Side-chain replacements in a minibinder for YhbY

The target was the bacterial ribosome assembly RNA-binding protein YhbY.

Target sequence: MSELTGKQKRFLRGLGNAIKATISVGKSGITDNTYLSVNNGFNTKELIKVKVQDGCDLDKKEVAEMISEGTQSQIVQIIGNNILLYKCHHEKPIITLPD

Starting binder sequence: DRRVRRLKRRARRLLLAVIRFLVEQGMLGKLAQMNELWRRLRTVTSEEEARELIREIREFFREVIEEAAAQ

This is the structural model for those sequences.
């Protein structure tokens, strides 16, 4: 999977501002349900936001990397307690990235 | 501290490889067991600790490879 350019990340961050976090990571840490939920979300979307709750003692960058690796998605943004992830739909792309 | 940072980068890459393997094998139930290894990676401050963590990650990787082969 190709790495996103800085321009592409800025574009995706703009789209992400309107997206609500639909998946949370709490004090249990990352679970198999975390990966399943993110993968299910990517079935219909290319951009997903994950919230790291206050009770989670994992580092937010590490949470982002674990999820990115486990779902084969790319980290667009880590800000506050939110992680924005991107995964391209190769057959029928939804989002058109800038060059 | 330079050697510790290098060993921690190696441990990190190994952990990510285990995640990829588990996903490829459909062994998602094992992913949660990695939370403790990630927490330990965060707290490592010595070469001895880093090398011990790497050994434990390799042992876990070997165990899941053997489990995958038994499927």
């Amino acid at each position: 999977m190709s790495e996103l350019t800085g321009k592409q990340k800025r574009f995706l961050r703009g789209l992400g501002n309107a997206i609500k976090a639909t998946i949370s990571v709490g004090k249990s840490g990352i679970t198999d349900n975390t990966y399943l939920s993110v993968n299910n979300g990517f079935n219909t979307k290319e951009l997903i936001k994950v919230k790291v709750q206050d009770g989670c003692d994992l580092d937010k960058k590490e949470v982002a990397e674990m999820i990115s690796e486990g779902t084969q998605s790319q980290i667009v943004q880590i800000i506050g307690n939110n992680i924005l992830l991107y995964k391209c739909h190769h057959e029928k792309p939804i989002i058109t990235l800038p060059d | 501290d330079r050697r510790v940072r290098r060993l921690k980068r190696r441990a990190r890459r190994l952990l990510l490889a285990v995640i990829r393997f588990l996903v490829e094998q459909g062994m998602l139930g094992k992913l949660a067991q990695m939370n403790e290894l990630w927490r330990r990676l965060r707290t490592v401050t010595s070469e001895e600790e880093a090398r011990e963590l790497i050994r434990e990650i390799r042992e876990f990787f070997r165990e899941v490879i053997e489990e995958a082969a038994a499927q």

All structures and effects were computed, by comparing predicted interfaces, and none was measured.

1. The replacement M34→Q, in the binder's second helix, was computed to be strongly favorable. The starting design could not be placed reliably on YhbY, whereas this variant could. Q34 itself made no lasting contact with the target, so its contacts did not explain the gain. The variant became the template, the best design so far, on which the next was built and against which it was judged.

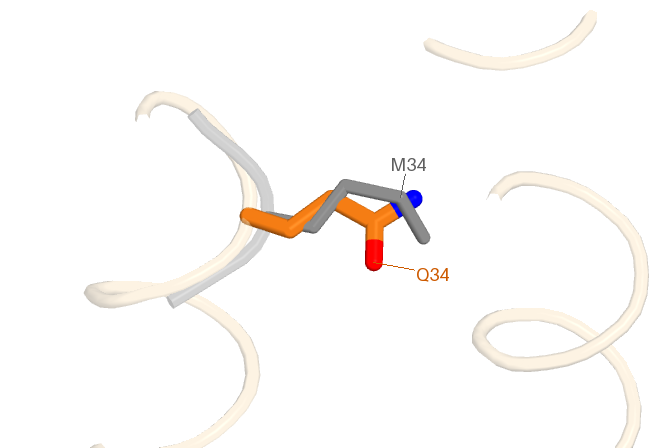
The site of M34→Q, with no target residue near enough to draw; close-ups show old side chains in gray, new ones in orange and target residues in blue. The close-ups each come from a single predicted structure, whose polar contacts are dashed; the text follows the consensus of the predictions, so the two can differ.

2. With R20→A in the first helix, computed binding went down sharply. R20 had lain against the target's E69 and formed a salt bridge with it. Alanine has neither the reach nor the charge to do this, which probably explains why the model no longer settled on a binding position. The template kept R20.

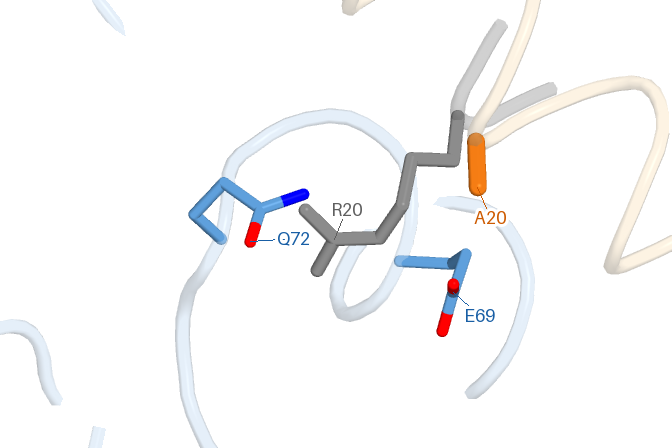
R20→A beside target residues E69 and Q72.

3. The first-helix pair I19→Y and V23→H was computed to be strongly unfavorable. I19 had rested on the target's M66 and E69, and V23 on its G70. Glycine leaves a shallow patch on a helix that a compact side chain can cover closely, so the larger rings may have crowded this surface. The variant had no dependable placement, and neither replacement was kept.

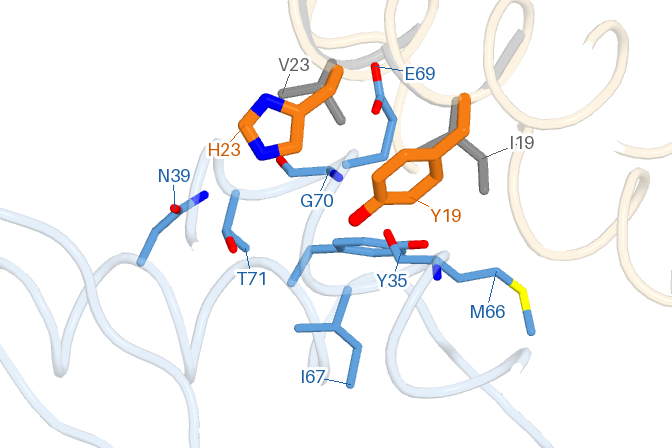
I19→Y and V23→H, overlaid on the template's pose, near target residues including Y35, M66, E69 and G70.

4. Computed binding also went far down with I19→H and W38→I. Binder residues I19 and W38 had both touched the target's M66 from different helices, with I19 also meeting E69 and W38 meeting E62. Histidine is more polar than isoleucine, and isoleucine is much shorter than tryptophan, so either change could have spoiled the cover over M66. The docking became uncertain and the template stood.

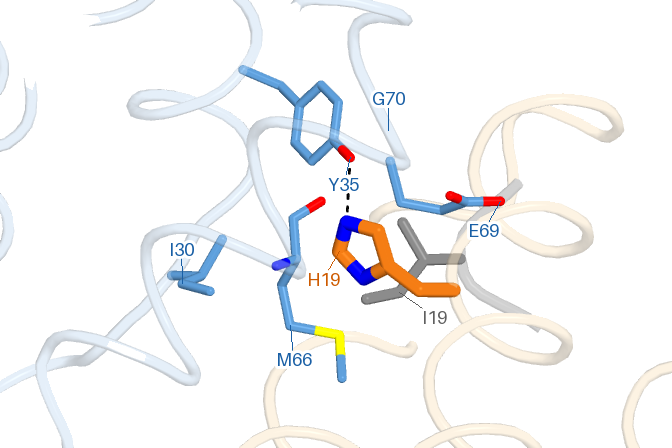
I19→H with target residues I30, Y35, M66, E69 and G70.

5. Combining L16→F, I19→R and G29→W was computed to be highly unfavorable, and the variant was dropped. L16 had lain along the target's E65 and E69, I19 against M66 and E69, and G29, in the second helix, had only grazed D32. No reliable complex emerged. Although arginine might seem suited to this acidic surface, all three replacements added bulk, and there may have been too little room.

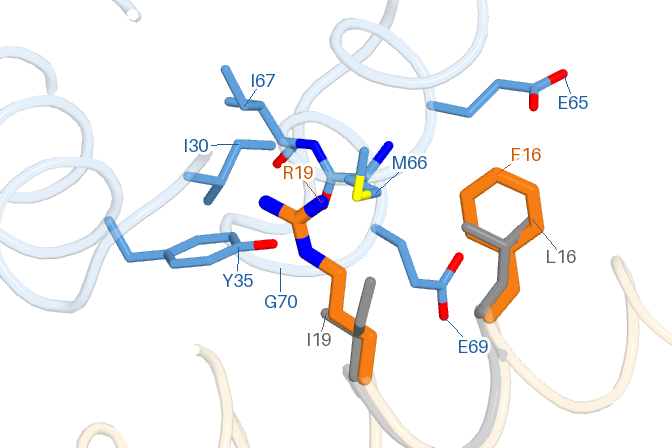
I19→R and L16→F, superimposed on the template's pose, near target residues including E65, M66 and E69.

6. With L22→I, L28→F and Q34→H, computed binding went up greatly. Where L28 had only brushed the target's D32, F28 lay against D32, Y35 and L36, a patch whose tyrosine and leucine suit an aromatic ring. H34 lightly touched the target's M66, while position 22 stayed out of contact. Elsewhere, binder R20 gained contact with Q72, V23 with Y35 and L31 with T31, although I19 lost M66 and R39 lost its salt bridge to D57. F28 was a plausible source of the gain but was not tested alone. All three replacements entered the template.

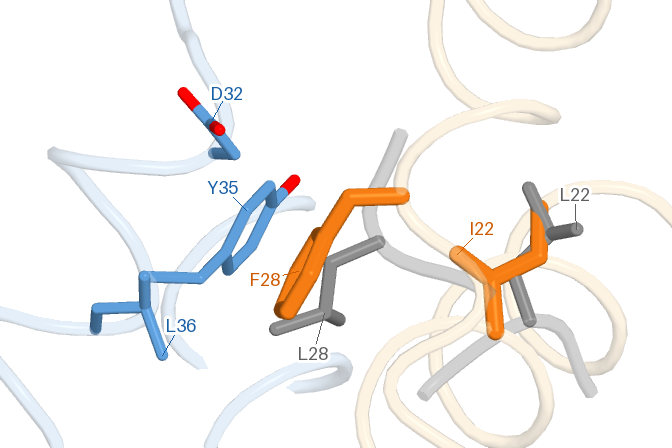
L28→F and L22→I with target residues D32, Y35 and L36.

7. R12→K in the first helix and N35→Q in the second were together computed to be favorable, and both were carried forward. R12 had formed salt bridges with the target's E62 and E65, whereas K12 paired only with E65. Binder Q35 preserved the hydrogen bond that N35 had made to the backbone of the target's I30. These contacts offered no clear reason for the improvement.

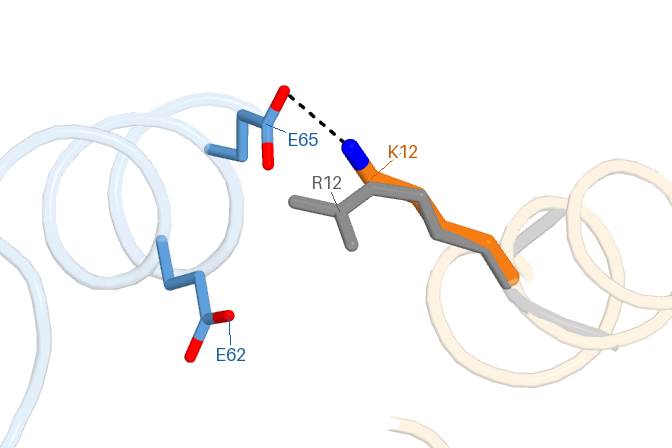
R12→K beside target residues E62 and E65.

8. The set R20→N, V23→W and F28→Y sent computed binding far down. R20 had engaged the target's E69 and Q72, V23 had fitted against Y35 and G70, and F28 had covered D32, Y35 and L36. Asparagine removed the charge that paired with E69, tryptophan greatly enlarged a compact side chain, and tyrosine added a hydroxyl at a partly nonpolar patch. Any of these could have left the binder without a well-defined position, and the template was retained.

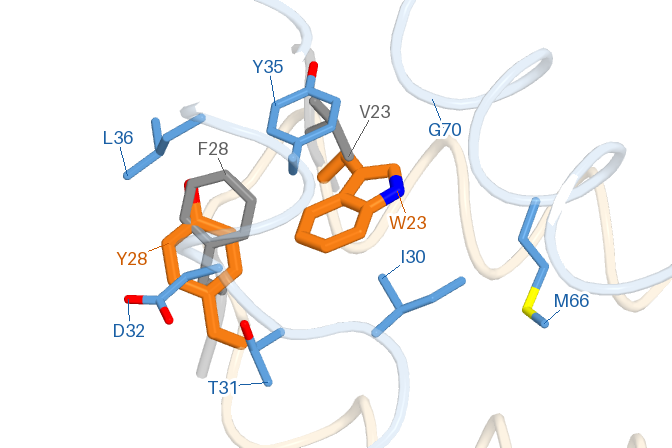
V23→W and F28→Y near target residues including D32, Y35, L36 and G70.

9. G29→P and W38→M, both in the second helix, were computed to be unfavorable and were not adopted. M38 still lay against the target's E62 and M66 but could not donate the hydrogen bond that W38 had given to E62. Binder H34 gained contact with M66 and Q35 with I30 and L58, while L16 lost E69. Position 29 had no persistent target contact with either residue, though proline can strain a helix. This variant could not distinguish such strain from the cost of the lost interactions.

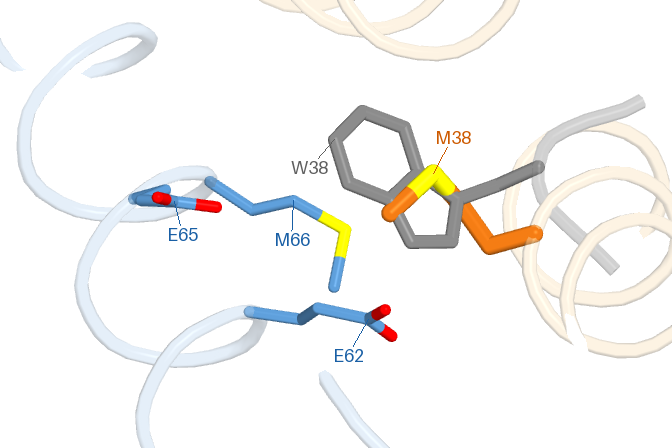
W38→M with target residues E62, E65 and M66.

10. The reversal H34→Q left computed binding about level. The light touch of H34 on the target's M66 disappeared, while binder I19 gained contact with M66 and lost it with E69. Histidine was therefore probably not the main source of the gain in variant 6. The template kept H34.

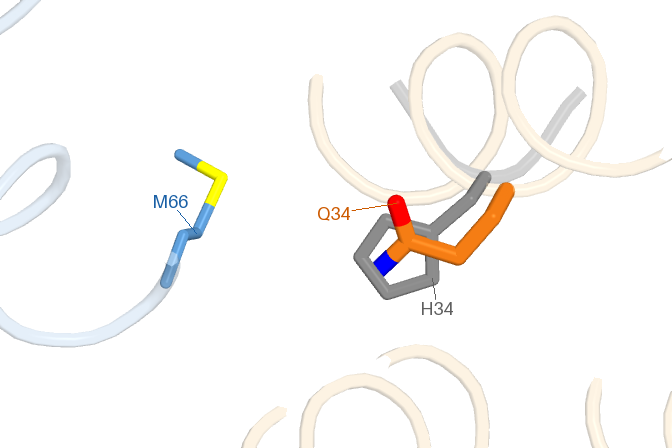
H34→Q beside target residue M66.

11. L16→N, R20→M, F28→L and R42→A were jointly computed to be very unfavorable, and none was kept. In the template, L16 had touched the target's E65 and E69, and F28 had spread over D32, Y35 and L36. Binder R20 and R42, the latter in the second helix, had formed salt bridges with E69 and E62, respectively. The variant gave up both nonpolar surface and positive charge facing an acidic helix, which probably accounted for its uncertain placement.

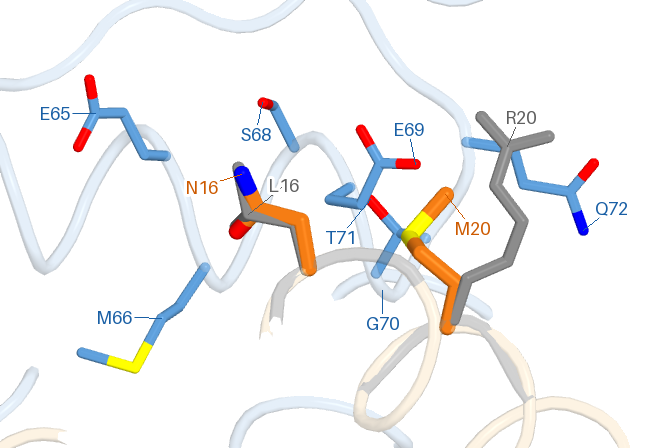
R20→M and L16→N, laid over the template's pose, near target residues including E65, E69 and Q72.

12. Computed binding went up with I19→V, E24→Q, Q33→E and W38→M, and this variant became the template. In the first helix, V19 kept contact with the target's E69 but not Y35, and Q24 only skimmed Q72, to which E24 had been hydrogen bonded. Position 33, in the second helix, stayed clear of the target. M38 again touched E62 and M66 without tryptophan's hydrogen bond. Binder H34 settled against M66 and Q35 against I30, while K12 came near the like-charged K61 of the target.

These mixed changes did not single out a cause, although E24→Q did remove a negative charge near an acidic surface. Because W38→M was tolerated here, suspicion for the decline in variant 9 shifted toward P29, without proof.

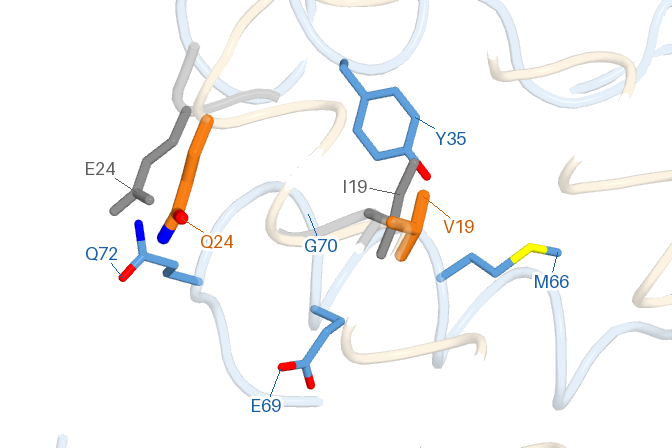
I19→V and E24→Q with target residues Y35, M66, E69, G70 and Q72.

13. R62→A and I65→K, in the binder's third helix, were computed to be about neutral. Neither position had a lasting contact with YhbY before or after, consistent with the lack of effect. Binder R42 gained side-chain packing with the target's E62, and Q35 lost contact with L58. The template was unchanged.

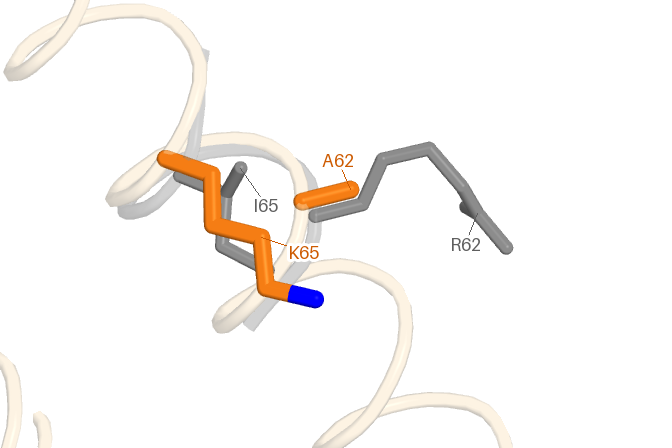
R62→A and I65→K, with no target residue near enough to draw.

14. Computed binding held roughly steady with E67→A. This third-helix position lay off the interface as either glutamate or alanine, and the only contact gained was again between binder R42 and target E62. The replacement was not carried forward.

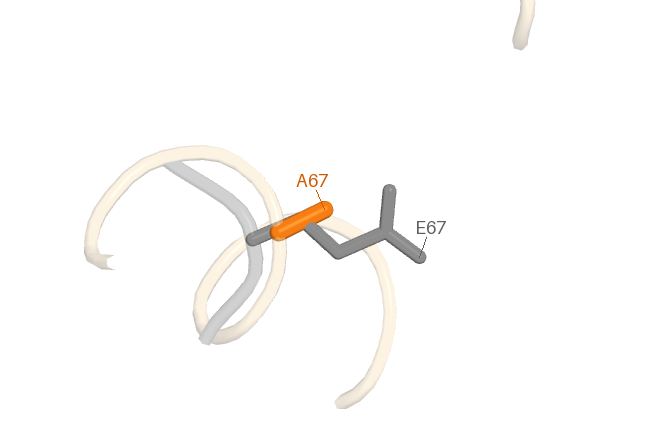
E67→A, with no target residue close enough to show.

15. E49→Q, also in the third helix, made little difference to computed binding. Neither side chain engaged the target, so removing a negative charge here apparently offered no advantage, even against an acidic site. The template kept E49.

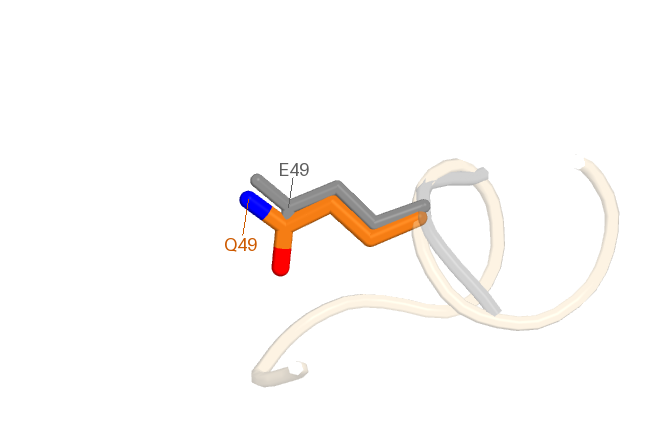
E49→Q, too far from the target for any of its residues to be drawn.

16. With K12→Y, L31→I, R39→A and R42→Y, computed binding went down steeply. Binder K12, R39 and R42 had formed salt bridges with the target's E65, D57 and E62, respectively. R39 had also rested on L58, and R42 had donated a hydrogen bond to the D57 backbone. Binder L31 had lain against the target's T31 and Y35, where isoleucine's different branching may have fitted less well. The loss of positive charge seemed the likelier reason that no reliable placement was found, but the effects were not separated. The template stood.

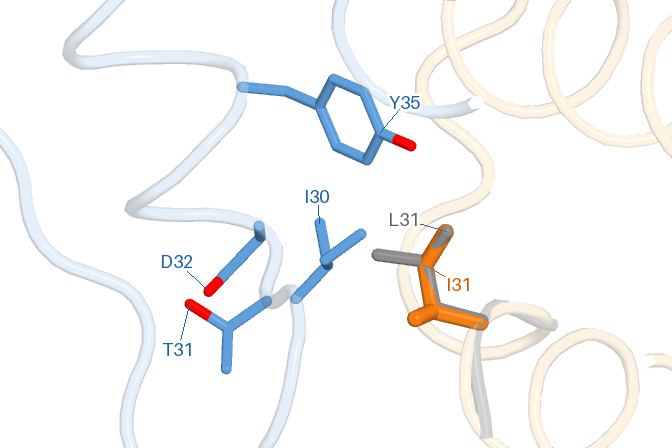
L31→I, overlaid on the template's pose, with target residues I30, T31, D32 and Y35.

17. The first-helix replacements L16→R, V19→Q and R20→Y were computed to be strongly unfavorable and were discarded. L16 had covered the target's E65 and M66, and V19 had touched E69. R20 had formed a salt bridge with E69 and a hydrogen bond with Q72. The variant put polar groups at nonpolar contact positions and removed the charge at position 20, and its binding position was unresolved. A new arginine one helical turn away apparently could not make up for these changes.

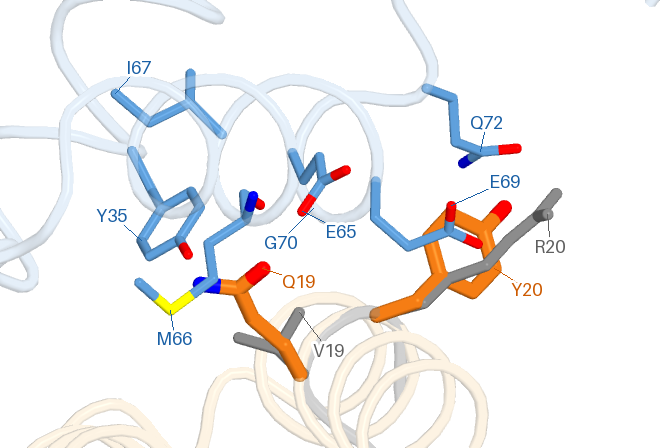
R20→Y and V19→Q, superimposed on the template's pose, near target residues including M66, E69 and Q72.

The best design overall was variant 12, which carried forward the gains of variants 1, 6 and 7. Its computed binding was far above that of the starting design, and its interface was predicted with confidence.

Final binder sequence: DRRVRRLKRRAKRLLLAVVRFIVQQGMFGKLAEHQELMRRLRTVTSEEEARELIREIREFFREVIEEAAAQ

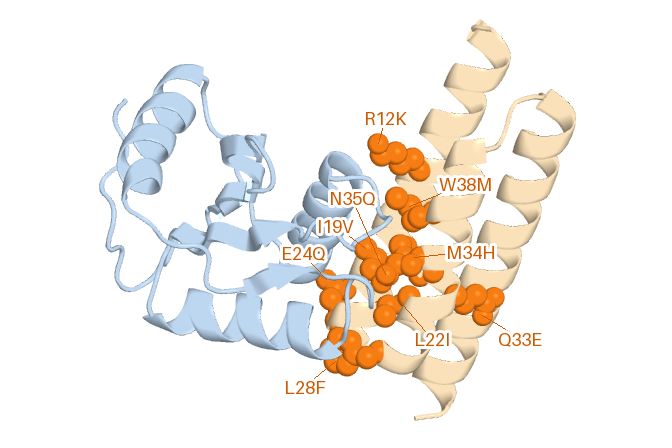
The whole final complex, with the target in pale blue, the binder in pale orange and side chains that differ from the start as orange spheres.

The predictions favored a binder that presented nonpolar side chains from its first two helices, bordered by positive charges. Binder L16 and M38 covered the target's M66, compact V19 and V23 fitted against E69 and G70, and F28 and L31 met the patch around Y35. Binder Q35 supplied an amide for a hydrogen bond to the backbone of target I30. Long basic side chains matched the target's acids: K12 with E65, R20 with E69, R39 with D57 and R42 with E62. The evidence was clearest for R20, whose replacement was tested alone, while most other preferences were inferred from combined changes.

The predictions argued against removing those charges, placing bulky or polar residues at binder positions 16, 19 and 23, and, less certainly, putting proline at 29. Position 34 accepted histidine or glutamine about equally, and glutamine was much preferred to the original methionine. The third-helix positions tested made little difference to predicted binding.